Designing an antibody Fv against UPF0235 protein GX748_01945

The target was GX748_01945, a small UPF0235 family protein from the PVC group of bacteria.

Target sequence: MPWLTPTSDGCTVTVKATPRANRSEITGADPDWLRVRLQAPPVDGKANTELAALFASIFSIPKRAVELLSGDTARLKRIKLHGVPAETAAAVVARLTHDA

Starting Fv: VH: DVQLQESGPSLVKPSQTLSLTCSVTGDPVRAWALSWIRKFPGNRLEYMGYVKSSGKTYYNPSLKSRISITRDTSKNQYYLDLNSVTTEDTATYYCANLMLDYWGQGTLVTVSA VL: DIVLTQSPATLSVTPGNSVSLSCRASQSVSSLLHWYQQKSHESPRLLIKAASERVSGIPSRFSGSGSGTDFTLSINSVETEDFGMYFCQQARGPYMTFGGGTKLEIK

The site covered two helical stretches of the target, around Ser57 and from Glu87 to Thr97, along with the C-terminal tail and a patch near Glu25. Below, H: and L: mark the antibody's heavy and light chains, and residues without a prefix belong to the target. Numbering is sequential along each chain, not by an antibody scheme.

All structures and effects on binding described here were computed, and none was measured. Each step mutated the baseline, the best design up to that point, and was compared with it.

1. Changing L: glutamate 53 to glutamine in CDR-L2 improved predicted binding. The glutamate had only grazed Pro85, and the glutamine lightly touched both Pro85 and Gly83, while L:Leu32 gained packing against Thr88. Glutamine is about the same size but uncharged, which may suit a spot with a proline ring and backbone atoms but no positive partner. The mutation joined the baseline.

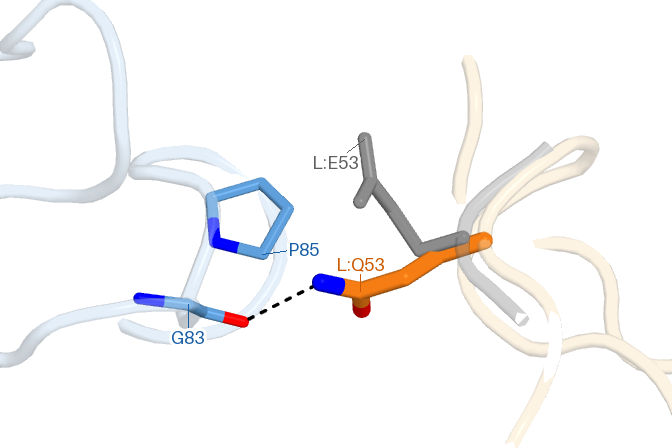
L: glutamate 53 to glutamine near Gly83 and Pro85, with the old side chain in gray, the new one in orange and target residues in blue. Here and below, any dashes link polar atoms that lie close in one sampled model; the text follows the consensus of the predictions, so the two can differ.

2. For H: aspartate 101 to serine in CDR-H3, the predicted effect was negative. Both side chains hydrogen-bonded to Ser60. Elsewhere, L:Lys49 gained a bond to the Gly83 backbone, but H:Arg30 lost its backbone bond to Ser57 and L:Leu32 came off Thr88. The carboxylate may have been the stronger acceptor or helped shape the loop, though the contacts did not settle this. The aspartate stayed.

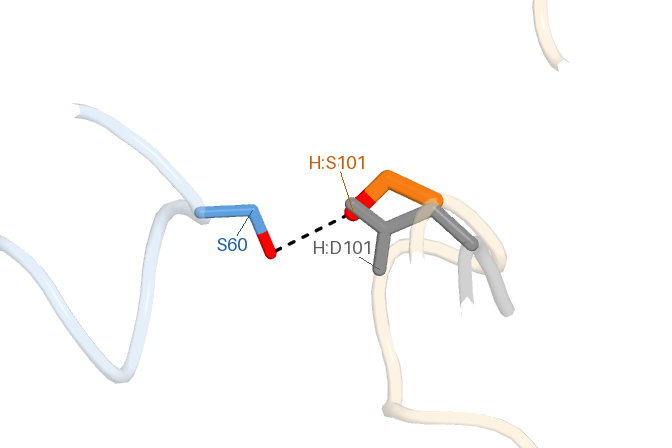
H: aspartate 101 to serine, shown with Ser60.

3. Mutating L: proline 94 to leucine in CDR-L3 was expected to enhance affinity. Where proline had just brushed Arg95, leucine packed against Ala94, Arg95 and His98, and neighboring L:Gly93 gained a backbone hydrogen bond to Arg95. The longer nonpolar side chain probably covered more of the helix end, outweighing the loss of the H:Arg30 bond to Ser57 and of L:Leu32 packing on Ala91. The leucine was carried forward.

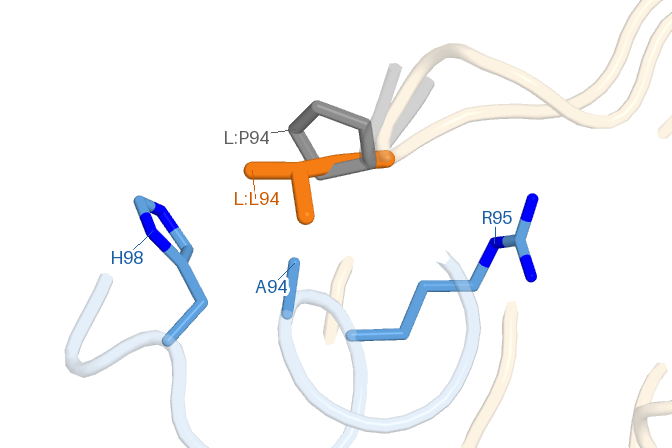
L: proline 94 to leucine beside Ala94, Arg95 and His98.

4. With H: lysine 56 to glycine in CDR-H2, the design was predicted to bind better. The lysine had formed a salt bridge with Asp99, whereas glycine made no lasting contact. The gains came in CDR-H1, where H:Val29 and H:Arg30 made backbone hydrogen bonds to Ser57 and H:Trp32 packed against Ile58. Exposed salt bridges are often worth little, and a flexible glycine may have let the heavy chain settle more comfortably. This became the baseline.

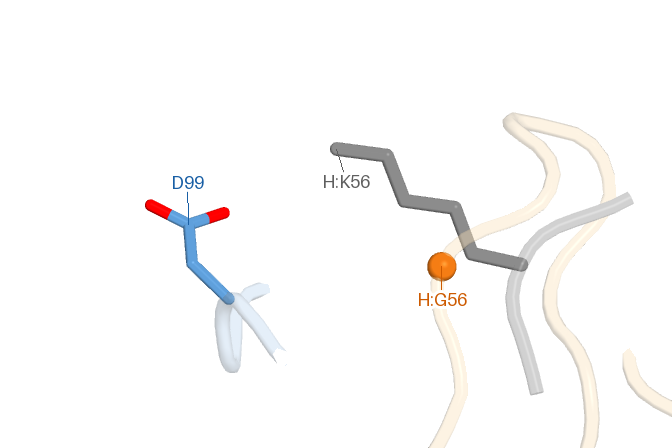
H: lysine 56 to glycine, shown with Asp99.

5. Replacing L: methionine 96 with leucine in CDR-L3 left predicted binding unchanged. Both residues lay against Arg95, suggesting that either nonpolar side chain could cover that part of the arginine. H:Trp32 lost its packing on Ile58 and H:Leu98 its packing on Arg95, at no evident net cost. The baseline kept methionine.

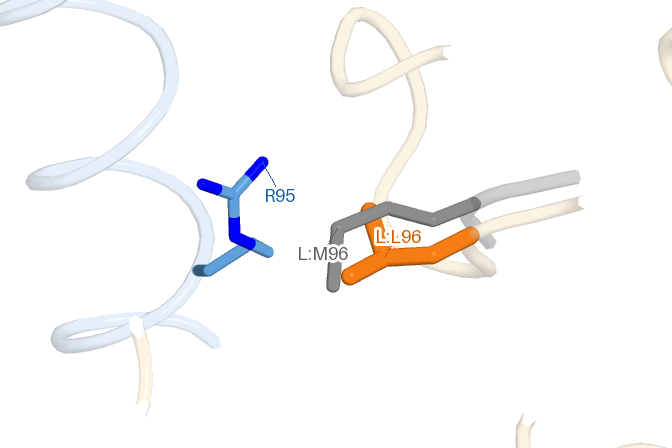
L: methionine 96 to leucine next to Arg95.

6. The predicted effect of L: alanine 91 to threonine, also in CDR-L3, was neutral. This position hydrogen-bonded to Arg95 through its backbone, which threonine could do just as alanine had. H:Tyr50 picked up a hydrogen bond to His98, but with no overall benefit the mutation was set aside.

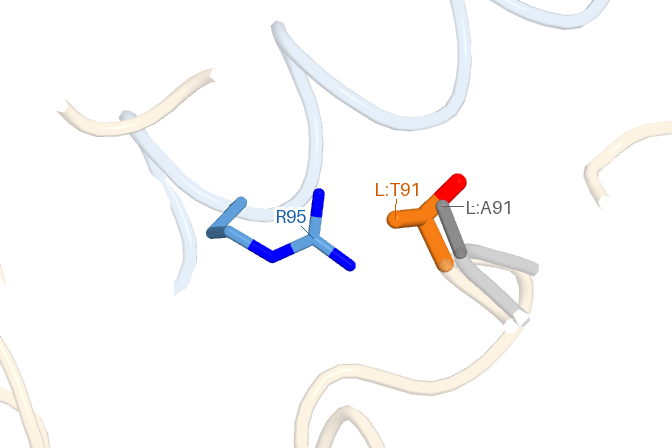
L: alanine 91 to threonine, shown with Arg95.

7. After H: tyrosine 58 to lysine in CDR-H2, predicted binding was about the same. The tyrosine ring had packed against His98, which the lysine hardly reached. L:Leu94 gained a backbone hydrogen bond to Arg95, while H:Val29 lost its own to Ser57. The ring contact seemed dispensable, perhaps because L:Leu94 also covered His98. The baseline did not change.

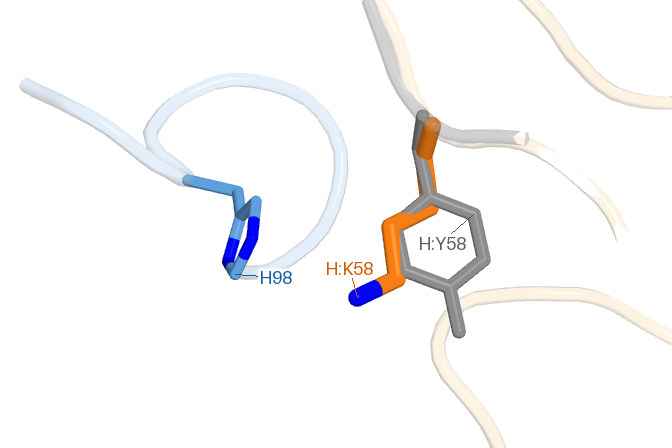
H: tyrosine 58 to lysine near His98.

8. Pairing H: leucine 98 to isoleucine with L: alanine 50 to serine produced no clear change in predicted affinity. In CDR-H3, leucine had packed on Arg95 and Leu96, but isoleucine held only Arg95, and H:Lys52 lost its bond to the Leu96 backbone. In CDR-L2, serine added a hydrogen bond to Thr88, which alanine had merely skimmed. A loss and a gain may have cancelled, but the mutations were not tried separately. Neither was kept.

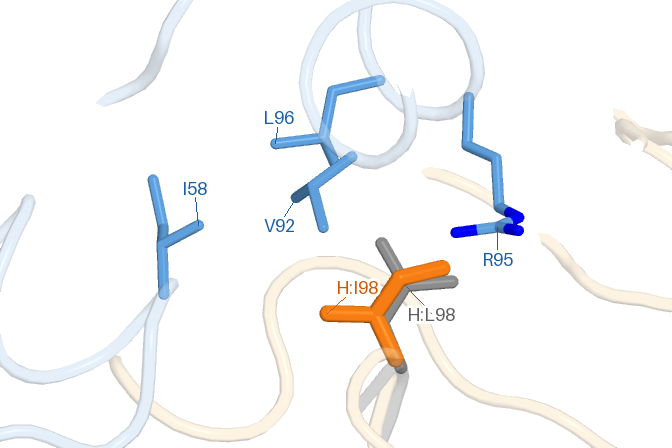
H: leucine 98 to isoleucine among Ile58, Val92, Arg95 and Leu96.

9. Changing L: leucine 32 to arginine in CDR-L1 was expected to reduce affinity sharply. Leucine had packed against Glu87 and Thr88. Arginine formed a salt bridge with Glu87 instead, while L:Ser30 and L:Ser31 lost their hydrogen bonds to that glutamate. New packing by H:Met99 on Thr88 and Val92, and a bond from L:Lys49 to the Gly83 backbone, did not compensate. The long, charged side chain probably disturbed the loop's fit around Glu87. The leucine stayed.

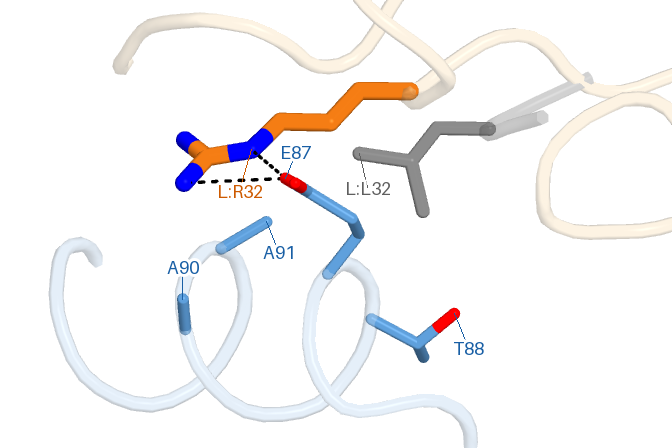
L: leucine 32 to arginine, shown with Glu87, Thr88, Ala90 and Ala91.

10. The combination of H: serine 53 to proline and L: serine 30 to lysine had a positive predicted effect. In CDR-H2, serine had packed on Arg23 and hydrogen-bonded to Glu25, whereas proline simply rested against Glu25. In CDR-L1, lysine likewise traded a hydrogen bond to Glu87 for packing. H:Lys52 gained a salt bridge with Asp99, and H:Val29 and H:Arg30 let go of Ser57. Proline may have stiffened its loop, and lysine may have suited the nearby negative charge, but neither could be credited alone. Both entered the baseline.

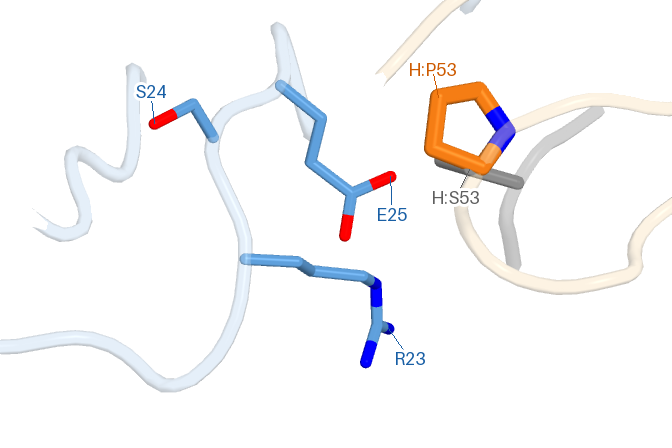
H: serine 53 to proline beside Arg23, Ser24 and Glu25.

11. Mutating H: alanine 31 to asparagine together with H: serine 54 to asparagine left predicted binding unchanged. In CDR-H1, H:Asn31 hydrogen-bonded to the backbone of Ser24, where alanine had only grazed Ser24 and Leu54. In CDR-H2, the backbone bond from H:Ser54 to Glu25 gave way to faint contacts with Arg23, Glu25 and Asp99. One hydrogen bond had in effect replaced another, and the pair was dropped.

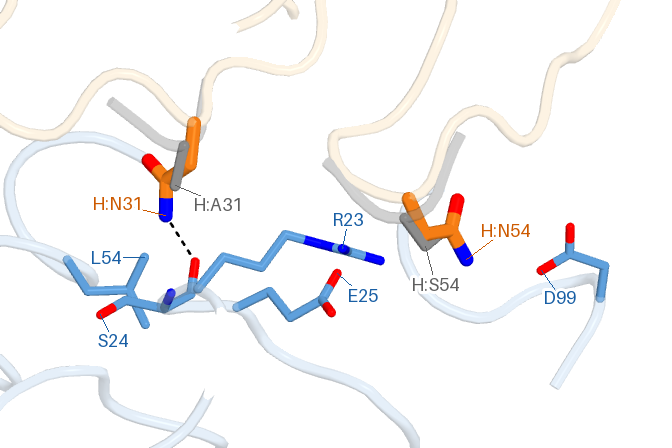
H: alanine 31 to asparagine and H: serine 54 to asparagine, with Arg23, Ser24, Glu25, Leu54 and Asp99.

12. With H: arginine 30 to lysine and H: alanine 31 to asparagine, the design was predicted to bind about as well as the baseline. Neither basic residue at position 30 held a stable contact with the target. H:Asn31 again reached the Ser24 backbone, this time with no bond lost, which suggested that the new bond was worth little. Neither mutation was adopted.

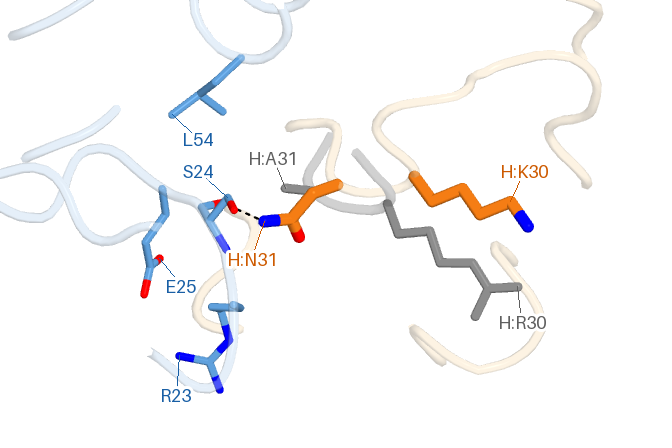
H: arginine 30 to lysine and H: alanine 31 to asparagine, with Arg23, Ser24, Glu25 and Leu54.

13. On its own, H: alanine 31 to asparagine had a neutral predicted effect. The bond to Ser24 reappeared and H:Arg30 packed on Ser57, while H:Lys52 lost its salt bridge with Asp99. Across all three designs carrying this asparagine, the added bond may have done little more than replace one to water. The alanine remained.

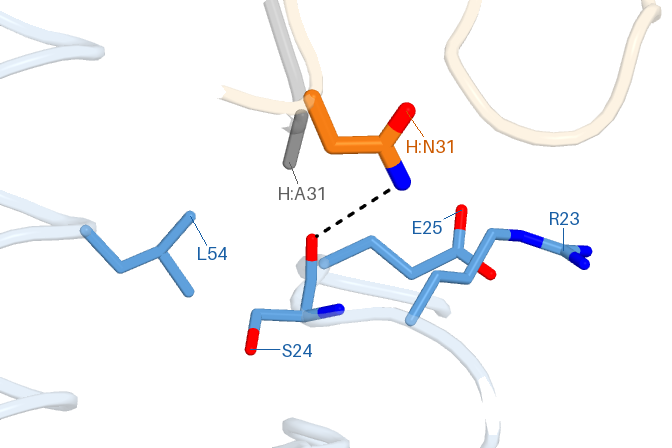
H: alanine 31 to asparagine near Arg23, Ser24, Glu25 and Leu54.

14. Changing H: tryptophan 32 to leucine in CDR-H1 was not expected to alter affinity appreciably. Tryptophan had hydrogen-bonded to Ser57, while leucine, with no side-chain donor, made only slight contact. L:Lys49 gained a bond to the Ser60 backbone and L:Gln53 lost its packing on Pro85. The large ring apparently was not essential, but the baseline retained it.

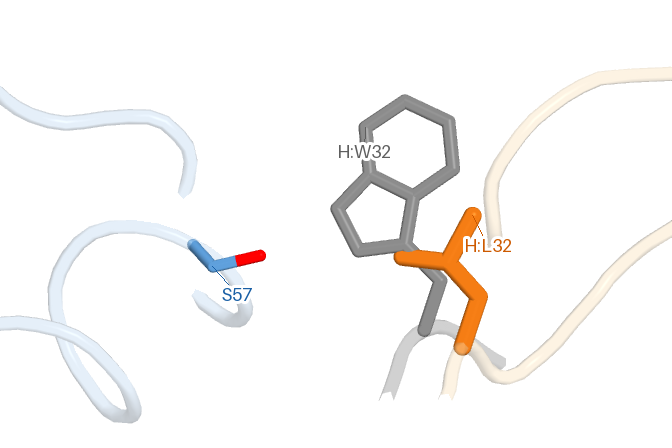
H: tryptophan 32 to leucine, shown with Ser57.

15. For L: leucine 32 to valine, predicted binding was essentially unchanged. The shorter valine still packed on Glu87 but no longer on Thr88, and L:Ala50 took over from L:Gln53 against Pro85. Since valine was tolerated, the trouble with arginine here more likely came from its bulk or charge than from losing Thr88. The mutation was not kept.

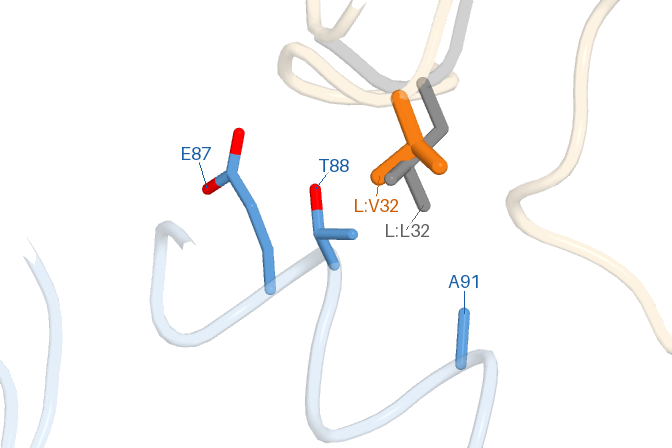
L: leucine 32 to valine beside Glu87, Thr88 and Ala91.

The best design came from step 10 and carried H:Pro53, H:Gly56, L:Lys30, L:Gln53 and L:Leu94. It was predicted to bind far better than the starting Fv, and its interface was modelled with confidence.

Final Fv: VH: DVQLQESGPSLVKPSQTLSLTCSVTGDPVRAWALSWIRKFPGNRLEYMGYVKPSGGTYYNPSLKSRISITRDTSKNQYYLDLNSVTTEDTATYYCANLMLDYWGQGTLVTVSA VL: DIVLTQSPATLSVTPGNSVSLSCRASQSVKSLLHWYQQKSHESPRLLIKAASQRVSGIPSRFSGSGSGTDFTLSINSVETEDFGMYFCQQARGLYMTFGGGTKLEIK

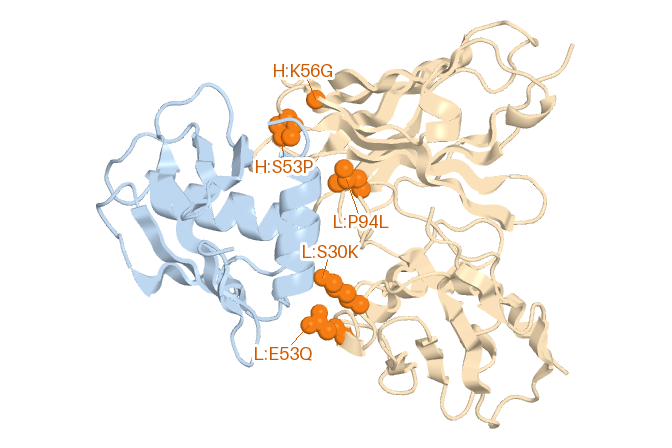
The final complex, with the target in pale blue, the Fv in pale orange and the side chains that differ from the start as orange spheres.

For this target, the predictions favor nonpolar cover around Arg95, Leu96 and His98, supplied by L:Leu94, L:Met96, H:Leu98 and H:Tyr50, with backbone hydrogen bonds from CDR-L3 to Arg95. Near Ser60, which H:Asn97 and H:Met99 also contact, they favor aspartate over serine at H:101. Glu87 appears best served by a compact nonpolar residue at L:32 and hydrogen bonds from L:Ser31. Neutral glutamine is preferred to glutamate at L:53, glycine to lysine at H:56, and H:Pro53 and L:Lys30 are supported as a pair.

The clearest thing to avoid is arginine at L:32. More broadly, a salt bridge or an extra hydrogen bond was no guarantee of better predicted binding: the design improved on giving up a bridge at H:56, worsened on gaining one at L:32, and drew no benefit from the bond at H:31.